Substitutions in a nanobody against Nitrosomonas RelE/StbE

A leucine flanked by two arginines stood out on the helix that this nanobody was modelled to bind. The target was the mRNA interferase RelE/StbE from Nitrosomonas, possibly just one domain of it. Every structure and binding effect here came from computation, and none was measured.

Target sequence: MTYSVSIKQSALKSLKNIAHEDRLRIIAAIDQLKVSPTAGGVLKGEYSGLRRIRIGSYRVVYEIHDKKLTVLVIRIGHRREIYRRI

Starting nanobody: EVQLQASGGGFVQPGGSLRLSCAASGAISNVLAMGWFRQAPGKEREFVSAILLSSSGRHYYADSVKGRFTISRDNSKNTVYLQMNSLRAEDTATYYCAWVRALSPDDFKLYWGQGTQVTVSS

Numbering runs sequentially along each chain, with no antibody scheme. That leucine was the target's L24, initially contacted by the binder's A50 and V100. The binder's CDR2 reached target D31, its CDR3 lay against target R25, and its framework met target H20 and E21. Each candidate was built on the best design so far, beginning with the starting nanobody.

1. The first candidate combined A50V and L110I. The binder's A50 in CDR2 had rested on target L24, and its L110 in CDR3 on target E21 and R25. The predicted effect on binding, judged against the starting design, was a large reduction. No reliable pose emerged, and the pair was dropped. Both new side chains branch close to the backbone, which may have been awkward against the helix.

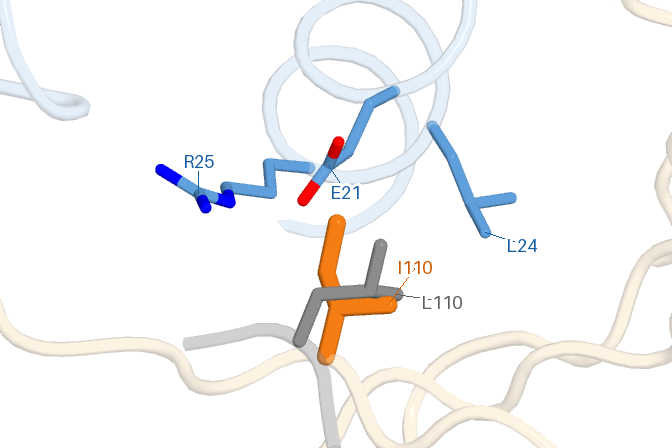
L110I near target E21, L24 and R25, with the old side chain in gray, the new one in orange and target residues in blue. The close-ups each come from a single predicted structure, whose polar contacts are dashed; the text goes by what most predictions agree on, which may be fewer bonds.

2. Next came L32Y and S56N. The binder's L32 in CDR1 had contacted target A28, while its S56 in CDR2 only grazed target D31 and K34. Predicted binding suffered, and neither was kept. The placement of the nanobody became uncertain, so crowding by the tyrosine ring was only a guess.

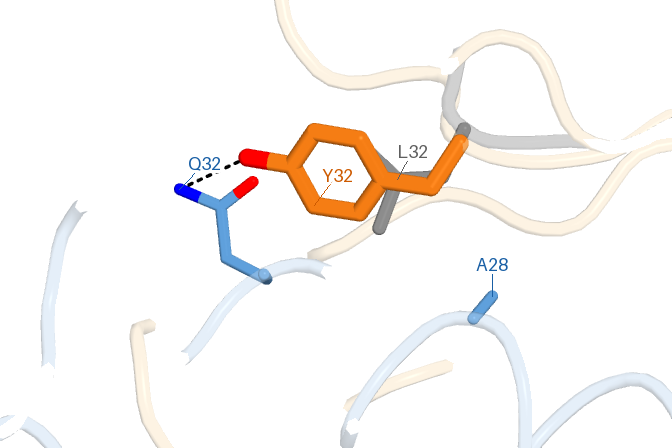
L32Y beside target A28 and Q32.

3. L52G and V100I changed a CDR2 leucine that lay on target I27 and D31, and a CDR3 valine that met target L24, R25 and A28. This binder was expected to bind far less avidly than the best design so far, and was discarded. With one side chain removed, another enlarged and no dependable pose, the cause could not be assigned.

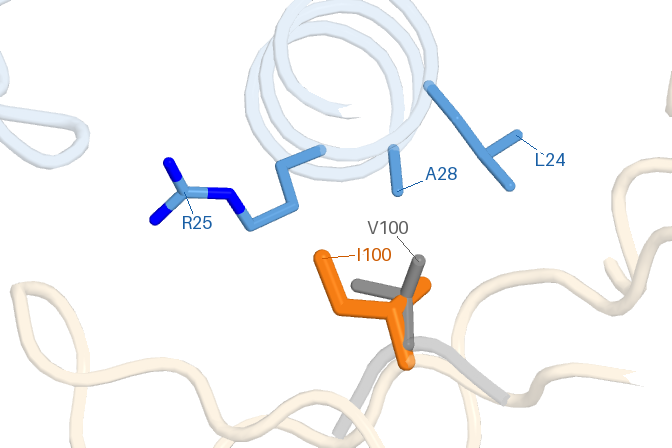
V100I laid onto the earlier design's pose, with target L24, R25 and A28.

4. V100I appeared again, now with L52M, replacing the same binder valine over target L24, R25 and A28 and the same leucine over target I27 and D31. For modelled binding, the pair was strongly detrimental and was not retained. Again there was no trustworthy complex. Suspicion fell on the shared isoleucine, whose extra carbon may not have fitted against the helix.

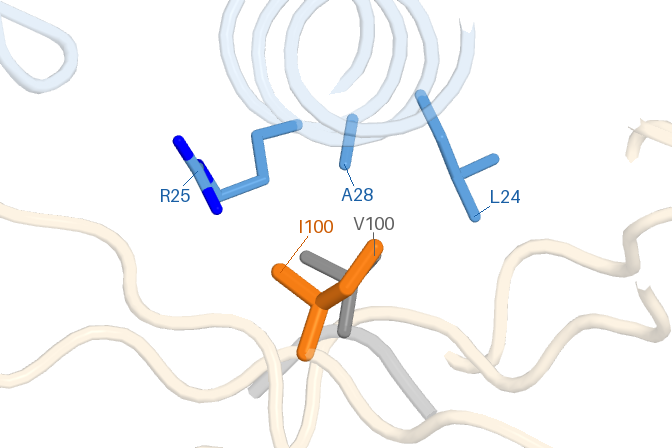
V100I among target L24, R25 and A28.

5. L32D and A50E put acids where the binder had touched target A28 and L24, respectively. With these applied, predicted binding was greatly reduced, and both were dropped. No convincing pose remained. A carboxylate is costly to bury against nonpolar side chains, which could explain trouble at either position.

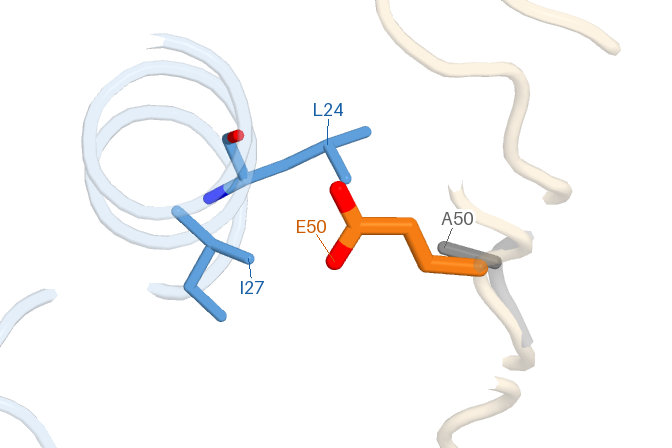
A50E laid onto the earlier design's pose, near target L24 and I27.

6. G35Y and L110Y introduced tyrosines at a CDR1 glycine that just brushed target L24 and at the CDR3 leucine against target E21 and R25. The computed effect was a large reduction in binding, so the starting design stayed. The complex was poorly defined. A ring replacing glycine needs considerable room, and there may have been little near target L24.

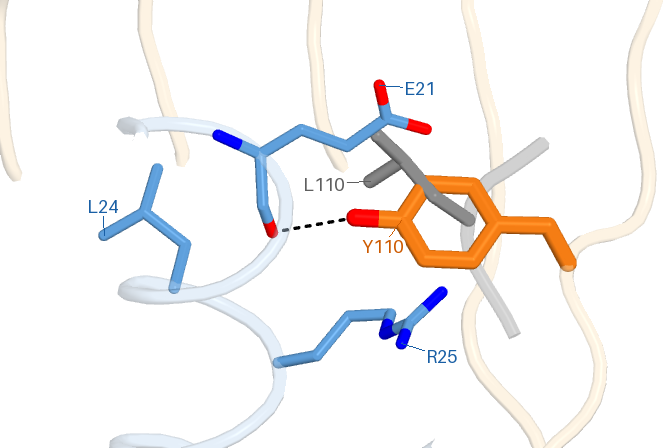
L110Y with target E21, L24 and R25.

7. L52D and L110V replaced the binder leucines on target I27 and D31 and on target E21 and R25, respectively. Predicted binding suffered badly, and the candidate was set aside without a reliable pose. The aspartate might have repelled target D31, while valine might have been too short to cover the nonpolar stems of target E21 and R25.

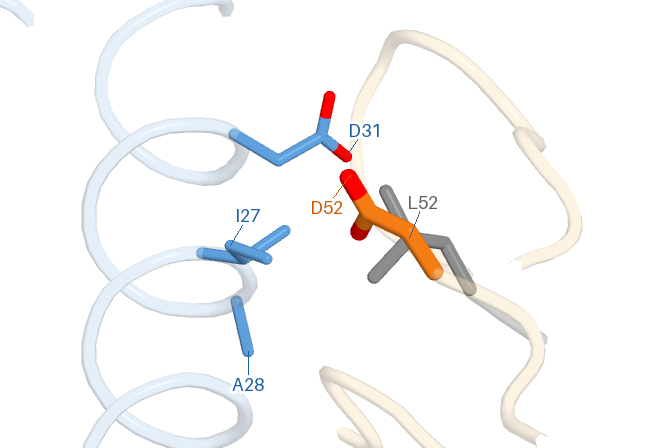
L52D laid onto the earlier design's pose, with target I27, A28 and D31.

8. S56W accompanied another L110V. The binder's serine had only skimmed target D31 and K34, whereas its leucine leaned on target E21 and R25. The binder was expected to bind much less avidly than the best design so far, and was rejected. Its pose was uncertain. The recurring loss when L110 changed suggested that leucine's shape mattered, although another substitution had always come with it.

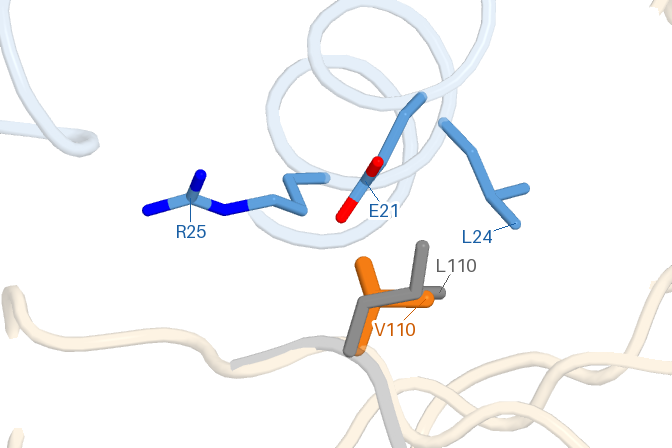
L110V with target E21, L24 and R25.

9. L32Y returned with S56K, replacing the binder's leucine on target A28 and its serine at the edge of target D31 and K34. For predicted binding, this was strongly detrimental, and neither was kept. No dependable pose was found. The loss was larger than with L32Y and S56N, hinting that lysine suited this spot less than asparagine, perhaps because of the positive target K34.

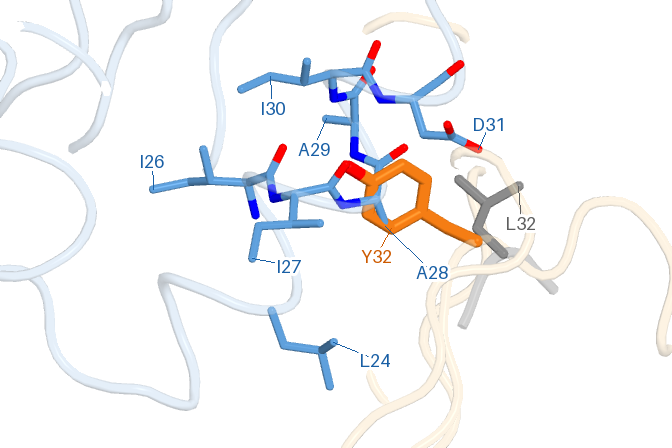
L32Y laid onto the earlier design's pose, along the target helix around I27, A28 and D31.

10. L103R and F108Y both changed CDR3. The binder's L103 had no lasting target contact, while its F108 rested on target A29 and I55 and hydrogen-bonded through its backbone to target R25. With these applied, predicted binding was greatly enhanced, and this became the best design so far. Y108 kept those contacts and also packed against target R25, A28 and Q32, while R103 still made no stable contact. The binder's framework gained contacts from F37 to target L24 and from E46 and F47 to target H20. Its A50 eased off target L24, V100 left target R25, and D106 lost a hydrogen bond to the backbone of target R54. Tyrosine, a ring with a polar tip, plausibly suited this partly polar patch, but an indirect contribution from R103 could not be excluded.

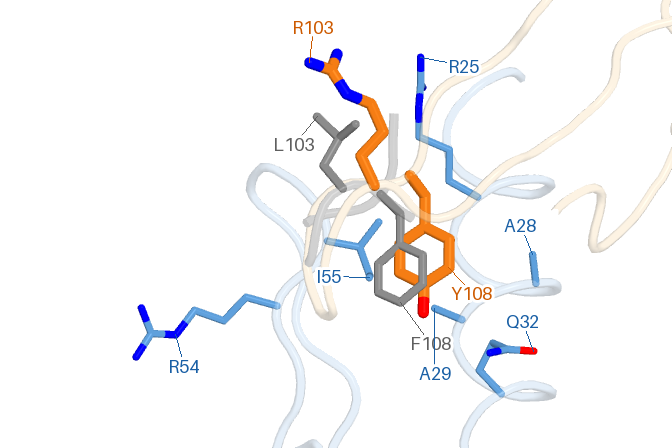
F108Y and L103R, with target R25, A28, A29, Q32, R54 and I55.

11. On this new background, L52W and V100W replaced the binder's leucine on target I27 and D31 and its valine on target L24 and A28. The predicted effect, judged against the best design so far, was a large reduction, and both were dropped. No credible pose remained, probably because such large rings left the helix too little room.

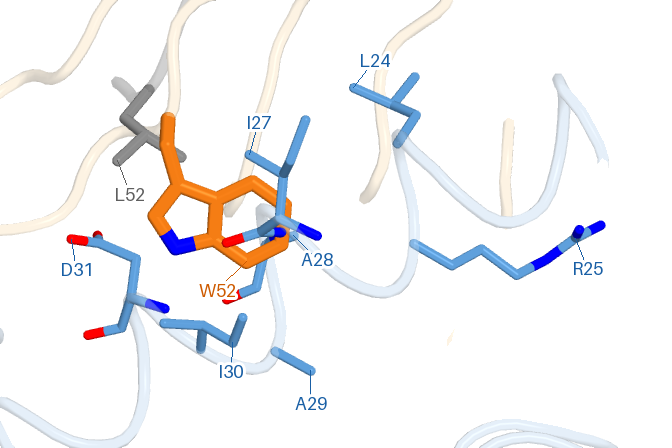
L52W laid onto the earlier design's pose, along the target helix from L24 to D31.

12. Y108W came with L110I. The binder's tyrosine had covered target R25, A28, A29, Q32 and I55, and its leucine target E21, L24 and R25. Modelled binding suffered severely, so neither was carried forward. The nanobody had no settled placement. Tryptophan may have been too large, but L110I had already featured in a large loss and might have been enough alone.

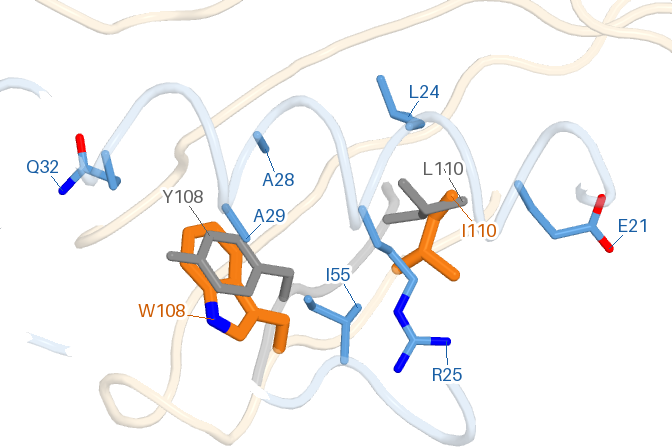
Y108W and L110I, with target E21, L24, R25, A28, A29, Q32 and I55.

13. A50I and R58L both altered CDR2. The binder's A50 was by then only lightly touching target L24 and I27, and its R58 hydrogen-bonded to the backbone of target V5. This binder was expected to bind far less avidly, and was discarded with no reliable pose. Leucine could not supply that side-chain hydrogen bond, and isoleucine may have overfilled position 50, as valine and glutamate might have earlier.

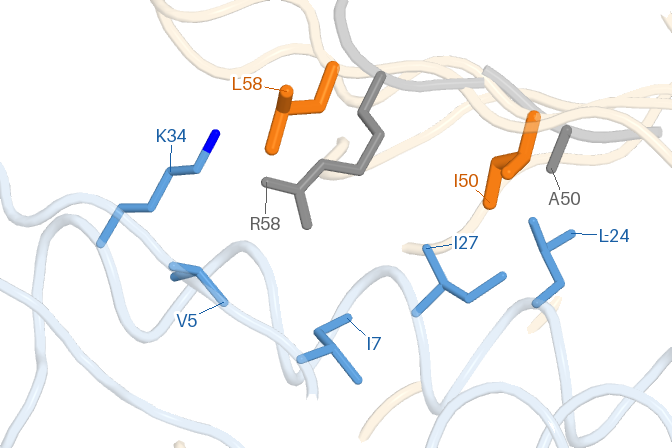
A50I and R58L, with target V5, I7, L24, I27 and K34.

14. L32T and L52G shrank the binder leucines that had rested on target A28 and Q32 and on target I27 and D31, respectively. For predicted binding, the pair was beneficial, and it became the best design so far. T32 only grazed target A28, D31 and Q32, and G52 scarcely reached target D31. Their neighbours took over: binder A33 packed against target A28, A50 against target I27, and the backbone of L53 hydrogen-bonded to target D31, though binder R58 lost its bond to target V5. Removing bulk apparently let the loops settle closer. This also pointed further toward V100I as the problem when L52G was first tried, although the background differed.

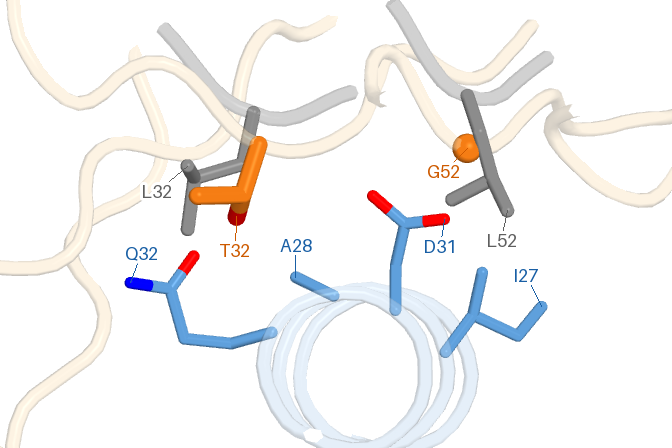
L32T and L52G, with target I27, A28, D31 and Q32.

15. T32L was paired with K109F. The binder's threonine had lightly touched target A28, D31 and Q32, and its CDR3 lysine had no persistent target contact. With these applied, predicted binding was reduced, so T32 and K109 stayed. The restored leucine packed against target A28, while F109 found no lasting partner. Regaining a contact thus did not ensure a better design. The leucine may have held the loops away, or F109 may have acted indirectly.

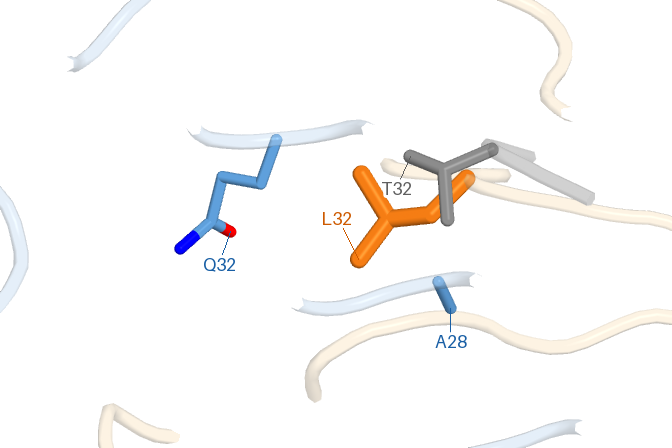
T32L beside target A28 and Q32.

16. V100F and Y108F replaced the binder's valine on target L24 and A28 and its tyrosine on target R25, A28, A29 and I55. The computed effect on binding was a large reduction, and both were dropped. No convincing complex formed. Phenylalanine at 108 had allowed a defined pose in the starting design, so bulk at 100 was the likelier culprit, though losing the hydroxyl may have contributed.

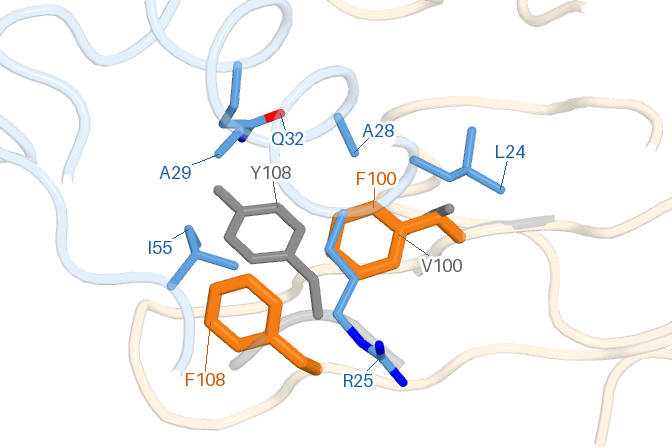
Y108F and V100F laid onto the earlier design's pose, with target L24, R25, A28, A29, Q32 and I55.

17. Y108H and L110F changed the binder's tyrosine on target R25, A28, A29 and I55 and its leucine on target E21, L24 and R25. Predicted binding suffered greatly, and neither was kept. F110 reached the same residues as leucine had, but H108 retained only target I55 and lost the backbone hydrogen bond to target R25. The smaller, more polar ring probably covered the patch poorly, or F110 may have displaced the loop.

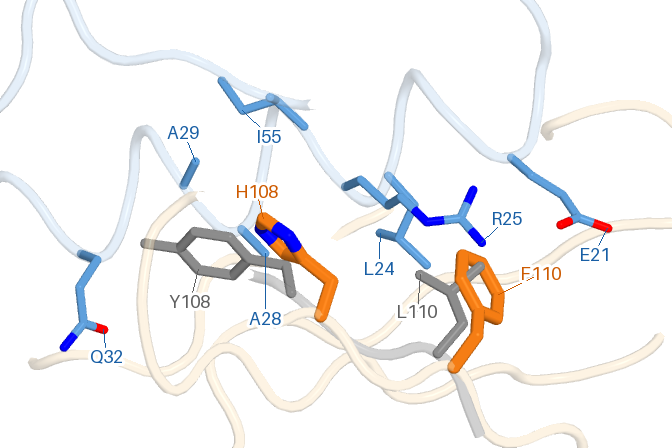
Y108H and L110F, with target E21, L24, R25, A28, A29, Q32 and I55.

The best design overall was candidate 14, carrying L32T, L52G, L103R and F108Y. It had a confidently modelled interface and was predicted to bind far better than the starting nanobody.

Final sequence: EVQLQASGGGFVQPGGSLRLSCAASGAISNVTAMGWFRQAPGKEREFVSAIGLSSSGRHYYADSVKGRFTISRDNSKNTVYLQMNSLRAEDTATYYCAWVRARSPDDYKLYWGQGTQVTVSS

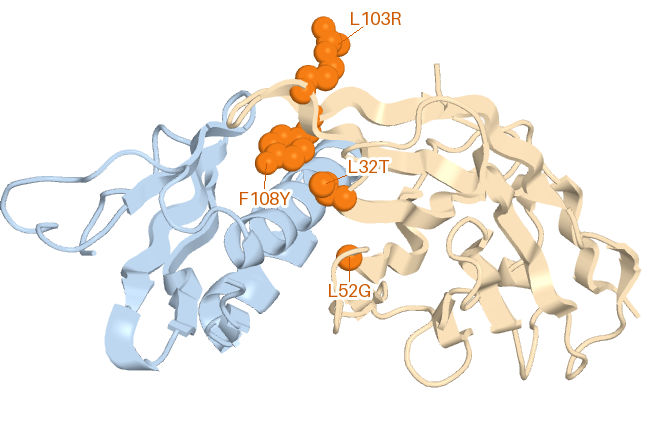
The final complex, with the target in pale blue, the binder in pale orange and side chains that differ from the start as orange spheres.

The predictions favored a close, mostly nonpolar fit along the target helix from H20 to D31. In the binder's CDR3, that meant a compact valine at 100 over target L24 and A28, tyrosine at 108 across target R25, A28, A29 and I55, and leucine at 110 on target E21, L24 and R25. The binder's framework rings, F37, F47, Y60 and W112, covered target H20, E21, L24 and I27 between them. Polar contacts lined the edges: binder residues 53 to 56 hydrogen-bonded to target D31 and K34, largely through their backbone, and binder D63 formed a salt bridge with target K16.

Since substitutions always came in pairs, individual preferences remained inferences. With that caveat, the predictions favored small binder side chains facing target I27, A28 and D31, namely threonine at 32, alanine at 33 and 50, and glycine at 52. They argued against extra bulk at binder positions 35, 50 and 100, acids beside the helix's nonpolar face or target D31, and even conservative replacements for the binder's L110.